# Nanobody recognition of a carboxymuconolactone decarboxylase-like domain-containing protein

A binder for this site must cover aromatic and methionine side chains while accommodating the charged and amide groups among them, which are costly to remove from water without a partner. The surface is largely helical and belongs to a carboxymuconolactone decarboxylase-like domain-containing protein. The binder is a 126-residue nanobody.

Target sequence: MENKRLNMYKAAPELYKAMMSLENALQQTSLTPIEKELIKIRASQINGCAFCLNMHTRDARKIGETEQRIYLLNAWHEAGDLYSESEKAILRLTEEITLISKGGVSAETYQHAEKVLGVSKLAEVIMAAVVINGWNRIAISTELPID

Starting nanobody sequence: EVQLVESGGGLVQPGGSLRLSCAASGRLFYNSLRAWYRQAPGKGRELVAGITSYDRTKYADSVKGRFTISRDNAKNTLYLQMNSLRPEDTAVYYCAAAWGYFMVPDFEDESLWQYWGQGTLVTVSS

Predicted structure:
């Protein structure tokens, strides 16, 4: 399918390469593959990125995520113990980072995430959320097509 | 540094089959783009097949229905299953890789590819 907007990798190759460097650095973090895909899917749901959701839900299934957890992720607050306490801390933080203009990251969310995850993993979640939000914005702005 | 090494080439009769493999060493990111190209004697290098990390594929018209590209990320290996081989498929086959994420690649753009193997010869003749 032909894309009618610019191709970032051609139009700004050095900036695209810098985004790739950030993504590659996230592969070296303590975040598990499942944790990364939860961050990516949740942010993509909030931002409404079809290209991103198509890709990340496929990737999540490849590493063993269940259809139930993917399907219910946009309602994780109501899903009881379907997500672990660590995953809930990650998801709440990811939502507030993604919706940053609605009040930033609350002290309650930050302090809880720090307690559950520790400082190092907290930093990794923040950066993972920042990076996926950047990708969402690129994909949406350039209207990347699904299949 | 990433290195790509092809294997599986050889001599085969028309109508036969071969499976090419391309092993990657080093840190080839799971979000990489991968492709097979080929170069027949006296001709330019041409795309055979490409694949993204999210399994979008493209095939040259001359190989559609006969060749299948696939990847095994756990083994860091790219495959090309070649069926119903013809004499015009005779060429050196190269695998290629590039970092590519959140993009729809132009697989035929040779400047896209950051890493190339040294090639494996496939000869189709009686």

All structures, and all judgments of stronger, weaker or unchanged binding, are computed rather than measured. Numbering runs sequentially along each chain, without an antibody scheme, and residues belong to the binder unless assigned to the target. Each design is built on and compared with the reference, the best design so far, initially the starting nanobody.

1. The first design is N31L/Y101W/V104L, and the prediction is reduced binding. In the reference, Asn31 in CDR1 grazes target Glu23, and Val104 in CDR3 rests on target Pro145. Tyr101 lies against target Met20, Glu23, Met55 and Trp135 and hydrogen-bonds to target Lys40. Losing its hydroxyl may matter, but the variant has no reliable pose, so the cause is unresolved.

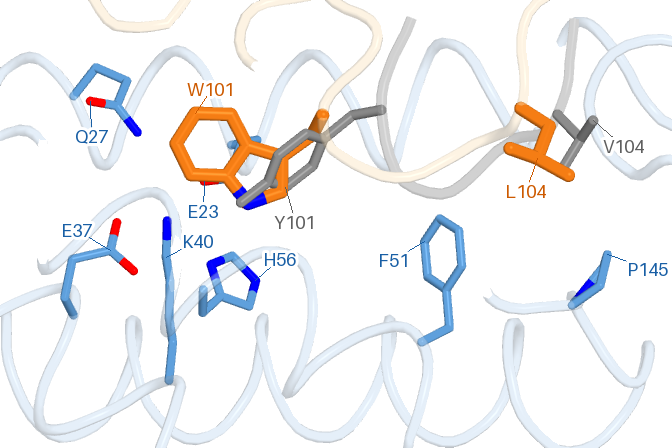
Y101W/V104L near target Glu23, Lys40 and Pro145, with old side chains gray, new ones orange and target residues blue. These views use one predicted model apiece and draw its polar contacts as dashes; the text follows the consensus of the predictions, so the two can differ.

2. M103L/V104T seems to leave predicted affinity about intact. In CDR3, Met103 lies against target Tyr9 and Tyr16, whereas leucine, in a shifted pose, meets target Phe51, Trp135, Ile138 and Leu144. Thr104 trades valine's contact with target Pro145 for Leu144 and hydrogen-bonds to target Asn7. The exchanges apparently balance, and the reference stays.

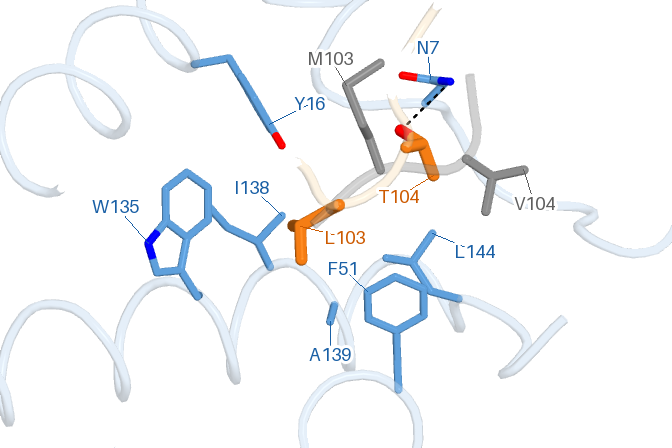
M103L/V104T with target Asn7, Phe51, Trp135 and Leu144.

3. For the W99F variant, we would expect weaker binding than the reference's. Tryptophan at this CDR3 position only brushes target Met20 and Asn24, while the smaller phenylalanine settles against that methionine. The contacts do not explain the loss, and the replacement is dropped.

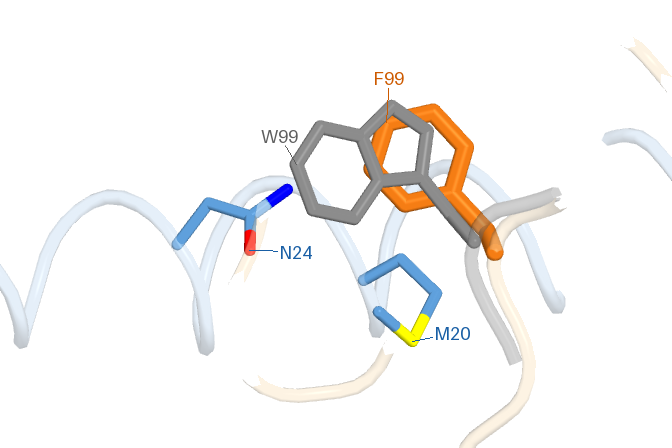
W99F beside target Met20 and Asn24.

4. With Y54D, the prediction is essentially unchanged binding. The CDR2 tyrosine covers target Phe51 and Met55, whereas aspartate lies against target Arg58. As the pose shifts, Asp55 loses its salt bridge to target Lys62 and Asn31 gains a hydrogen bond to target Asp59, possibly in compensation. Tyr54 is retained.

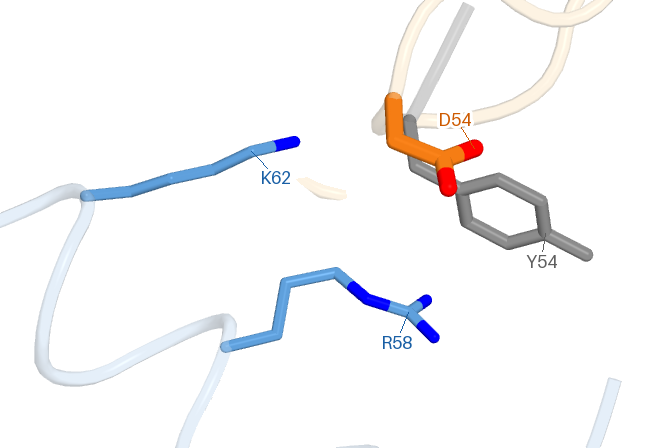
Y54D near target Arg58 and Lys62, with the old binder laid onto the new pose.

5. W99I/D106E seems to enhance predicted affinity. Ile99, like the tryptophan, makes only marginal contact. In CDR3, Glu106 keeps the salt bridge to target Lys10 and leans on target Tyr9 in place of a backbone hydrogen bond. The binder shifts, moving Tyr30 from target Gln27 to target Pro33 and Glu37. Glutamate's extra reach may permit this arrangement, although the replacements are not separated here. Both enter the reference.

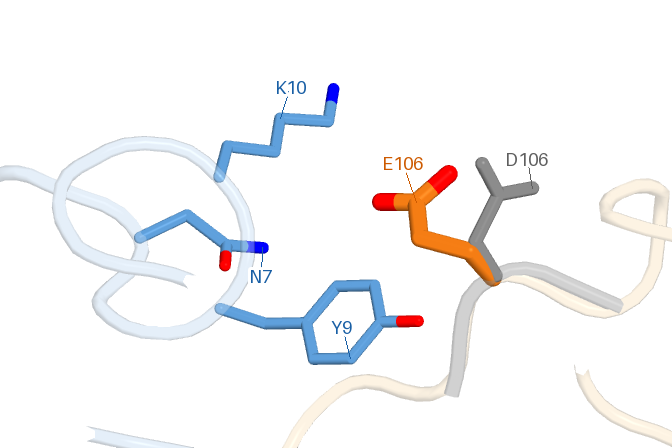
D106E near target Tyr9 and Lys10, with the old binder laid onto the new pose.

6. For R34M/I99F/F102L, we would expect stronger binding than the reference's. Position 34 in CDR1 has no persistent contact before or after. Phe99 spreads over target Glu23, Asn24 and Gln27, a stretch isoleucine hardly reaches. In CDR3, Phe102 rests on target Met20, while leucine only skims target Tyr16. The pose moves again, adding hydrogen bonds from Arg27, Ser53 and Ser111 to target Gln27, Lys62 and Lys17, respectively. Credit cannot be divided, and all three replacements are carried forward.

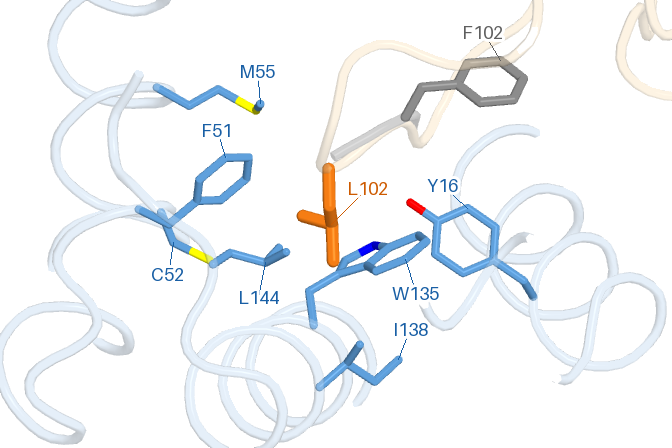
F102L with target Tyr16, Phe51, Met55 and Trp135.

7. The reversion E106D is predicted to reduce binding greatly. Aspartate still pairs with target Lys10, and the backbone hydrogen bond to target Tyr9 returns. However, the pose shifts: Leu102 meets target Cys52 and Met55, while Tyr30 leaves target Pro33, Glu37 and Ile63. Since charge is conserved, side-chain length probably influences how the whole binder sits. Glu106 stays.

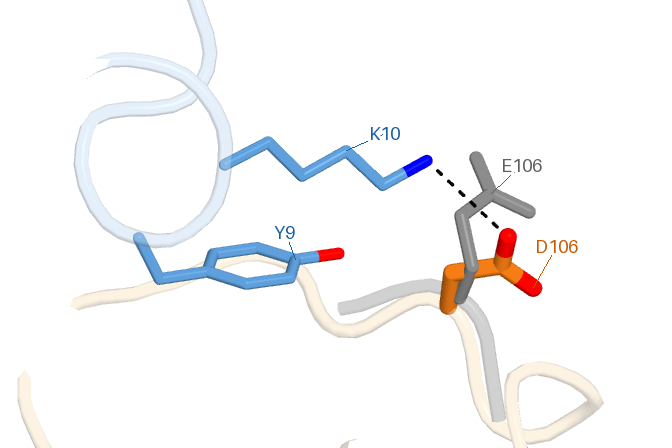
E106D near target Tyr9 and Lys10, with the old binder laid onto the new pose.

8. F99W/L102F seems to diminish predicted affinity. Trp99 lies on target Met20 and Asn24, giving up target Glu23 and Gln27. Unlike the lightly engaged leucine, Phe102 nestles among target Phe51, Cys52, Met55, His56, Trp135 and Ala139. Yet Arg27 loses its hydrogen bond and Tyr30 leaves target Pro33 and Glu37, suggesting that this pocket is filled at CDR1's expense. Neither replacement is kept.

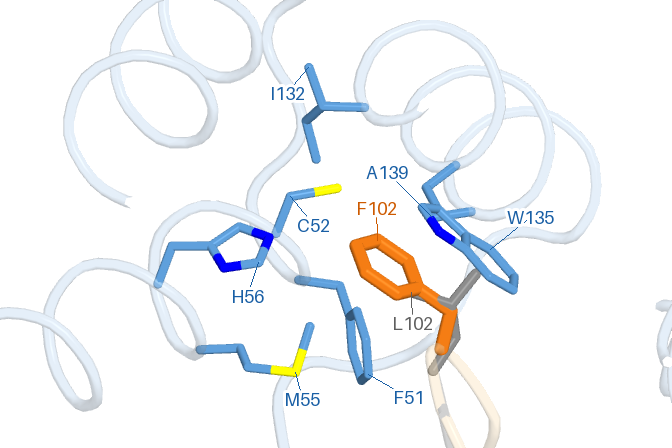
L102F among target Phe51, Cys52, Met55, His56 and Trp135.

9. For Y30M/F99L, we would expect much weaker binding than the reference's. Tyr30 in CDR1 contacts target Pro33, Asp59 and Ile63 and hydrogen-bonds to target Glu37; methionine, lacking ring and hydroxyl, merely grazes target Gln27. Leu99 likewise loses phenylalanine's close packing, and the pose shifts. Either lost ring could account for the decline, and both are retained.

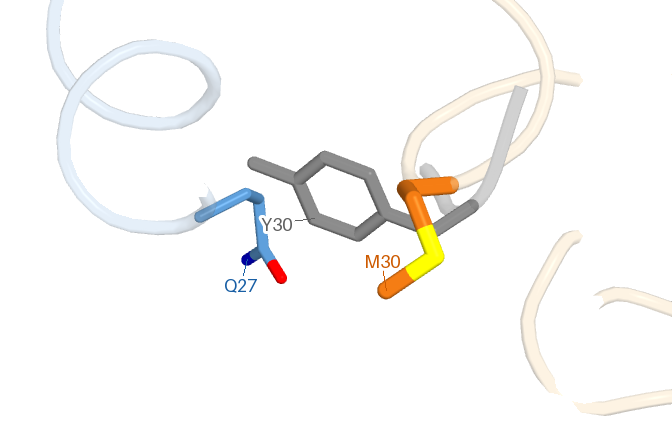
Y30M near target Gln27, with the old binder laid onto the new pose.

10. With N31T/L102F, the prediction is reduced binding. Both positions gain packing where there was little: Thr31 on target Met20, and Phe102 in the target pocket around Phe51, Cys52 and Trp135. As in design 8, however, the pose shifts and Arg27 and Tyr30 lose their former partners. The recurrence implicates Phe102 without isolating it. The reference stands.

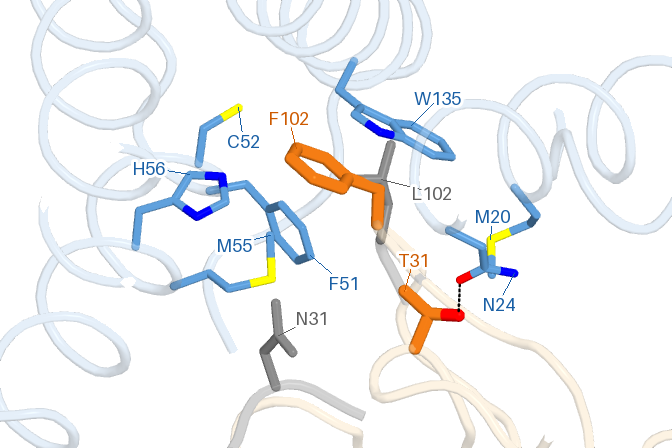
N31T/L102F with target Met20, Phe51, Cys52 and Trp135.

11. Y54E/G100F seems to diminish predicted affinity sharply. In the reference, Tyr54 rests against target Arg58, and Gly100 in CDR3 lightly touches target Tyr16, Met20, Glu23 and Trp135. A phenyl ring may not fit there, but the variant cannot be placed with confidence, and glutamate may also contribute. Both replacements are discarded.

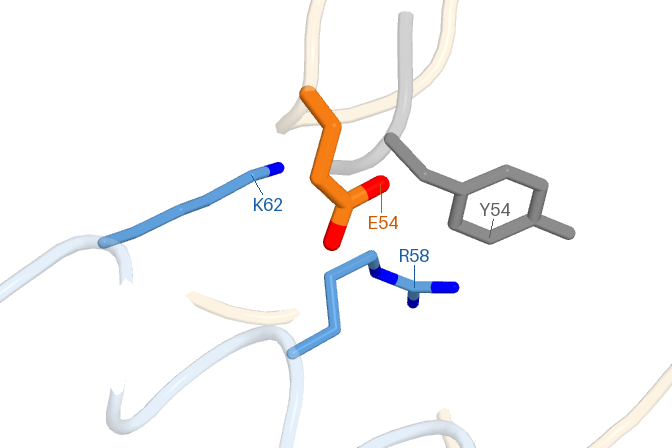
Y54E beside target Arg58 and Lys62.

12. For the D109P variant, we would expect weaker binding than the reference's. Asp109 in CDR3 hydrogen-bonds to target Tyr9, whereas proline makes no lasting contact. The missing polar group, or proline's backbone constraint, plausibly outweighs a new salt bridge between Arg56 and target Asp147. Asp109 stays.

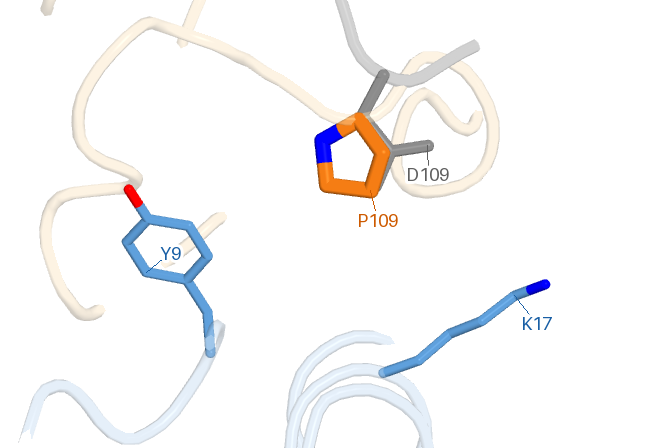
D109P with target Tyr9 and Lys17.

13. With M103G, the prediction is enhanced binding. Methionine in this reference only skims target Asn7, Phe51 and Leu144, and glycine also touches little. The gains arise elsewhere: Tyr101 leaves target Met55 for target Tyr9 and Tyr16, and Tyr54 hydrogen-bonds to target Asp147, although Tyr30 and Glu106 lose some packing. Removing an underused side chain may let the loop settle better. This design becomes the reference.

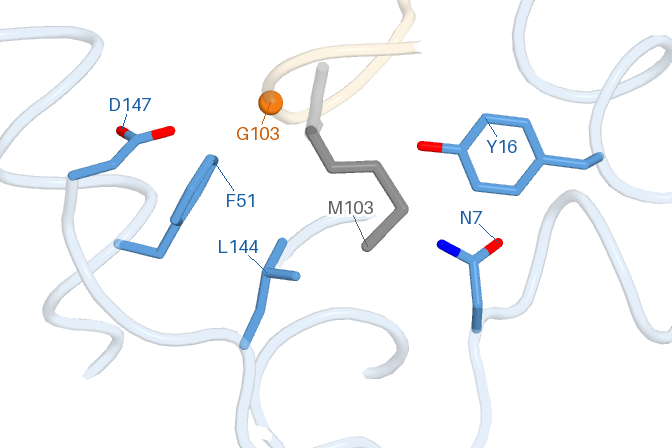
M103G with target Asn7, Phe51, Leu144 and Asp147.

14. Y115S seems to diminish predicted affinity greatly. At the end of CDR3, Tyr115 both lies against and hydrogen-bonds to target Asn24. Serine also has a hydroxyl but is presumably too short to reach, and it makes no stable contact. Tyr30 additionally loses its hold on target Lys62. Tyr115 is retained.

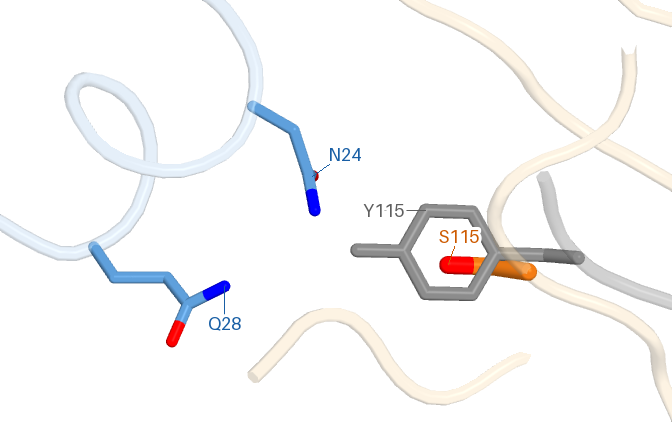
Y115S near target Asn24 and Gln28.

15. For N31D/L102R, we would expect weaker binding than the reference's. Leu102 now sits against target Phe51, Met55, Trp135 and Leu144; arginine keeps most of this packing and forms a salt bridge with target Glu23. Asp31, replacing a barely engaged asparagine, brings a negative charge near that same glutamate. Repulsion or the cost of burying arginine may be responsible. Neither replacement is kept.

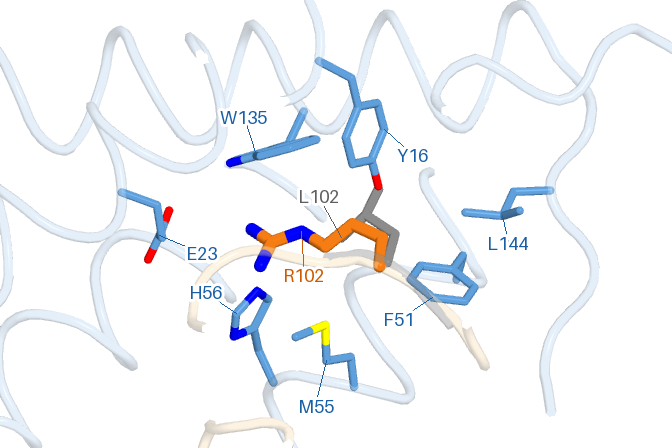
L102R with target Glu23, Phe51, Met55, Trp135 and Leu144.

16. With F99V/L102R, the prediction is reduced binding. Val99 keeps phenylalanine's contact with target Gln27 and adds target Glu23 and Asn24. Arg102 again pairs with target Glu23 and here hydrogen-bonds to target His56, but it approaches the like charge of target Lys40, while Tyr30 releases target Lys62. Together with design 15, this suggests that arginine suits the pocket poorly, though neither design isolates it. The reference stands.

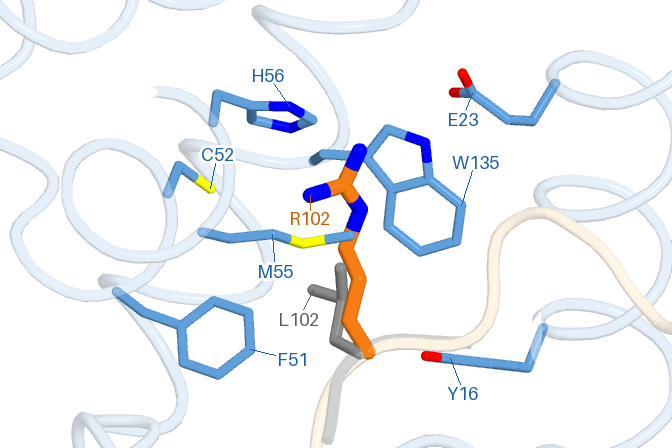
L102R with target Tyr16, Glu23, His56 and Trp135.

17. A98S/L112I seems to diminish predicted affinity severely. In the reference CDR3, Ala98 brushes target Met20, and Leu112 covers target Tyr9 and Met20. Added polarity at 98 or altered branching at 112 could disturb this nonpolar contact, but no dependable pose is available to tell. Both replacements are dropped.

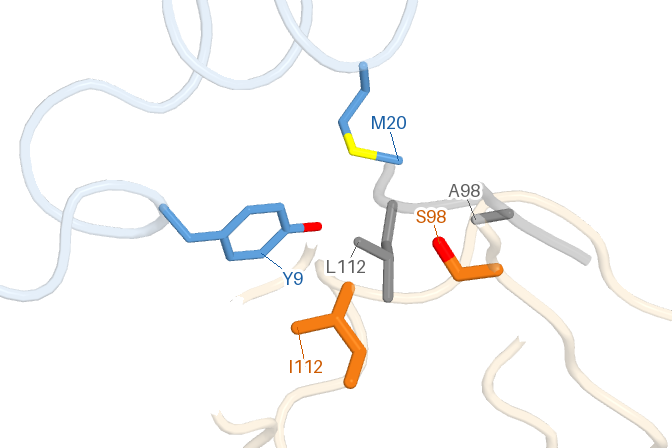
A98S/L112I beside target Tyr9 and Met20.

18. For Y30N/Q114L, we would expect far weaker binding than the reference's. Tyr30 hydrogen-bonds to target Glu37 and lies along target Asp59, Lys62 and Ile63. Gln114 in CDR3 hydrogen-bonds to the backbone of target Met20. Asparagine lacks tyrosine's reach and leucine lacks glutamine's amide, so both attachments may be lost, although the variant's pose is too uncertain to confirm this. The reference stands.

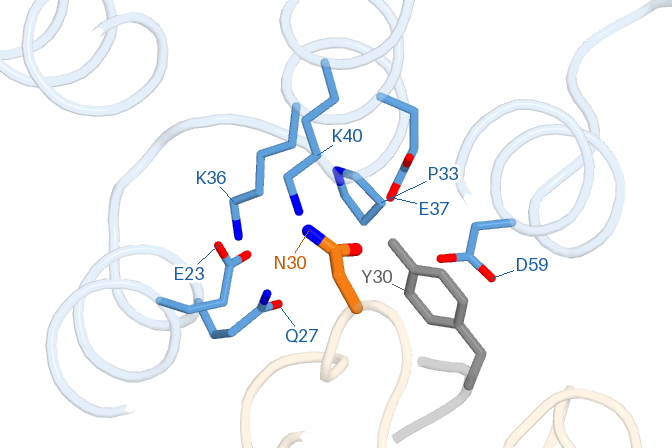
Y30N near target Pro33, Glu37 and Asp59, with the variant laid onto the earlier design's pose.

The best design overall is design 13, which differs from the start by R34M/W99F/F102L/M103G/D106E. Its interface is modelled with confidence, and it is predicted to bind far more strongly than the starting nanobody.

Final nanobody sequence: EVQLVESGGGLVQPGGSLRLSCAASGRLFYNSLMAWYRQAPGKGRELVAGITSYDRTKYADSVKGRFTISRDNAKNTLYLQMNSLRPEDTAVYYCAAAFGYLGVPEFEDESLWQYWGQGTLVTVSS

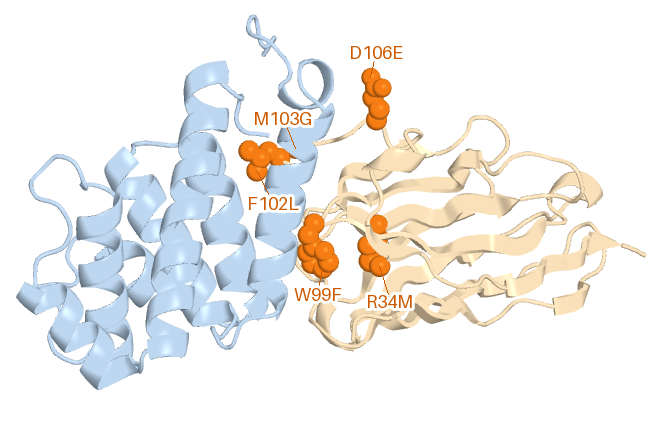
The final complex, with the target pale blue, the binder pale orange and side chains that differ from the start as orange spheres.

The predictions favor a binder that engages this target through CDR1 and CDR2 as well as CDR3. Tyr30 supplies a ring and hydroxyl for the target surface around Glu37 and Lys62, supported by Arg27, Ser53 and the more tolerant position 54. Tyr101 and Leu112 cover target Tyr9 and Met20, while Asp109, Gln114 and Tyr115 provide hydrogen bonds to target Tyr9, Met20 and Asn24, respectively. Single replacements give the clearest preferences: the longer acid at 106, opposite target Lys10, glycine at 103, aspartate at 109 and tyrosine at 115. Phenylalanine at 99 depends on context, being unfavorable alone in the starting design yet part of a later gain.

At 102, the combined replacements point to a moderate, nonpolar side chain such as leucine against target Phe51, Met55 and Trp135. The predictions disfavor filling that pocket with a ring or a charge at the expense of CDR1 contacts, and they disfavor shortening Glu106 or Tyr115. Less directly, they also argue against replacing Tyr30, adding bulk at Gly100 or placing an acid beside target Glu23.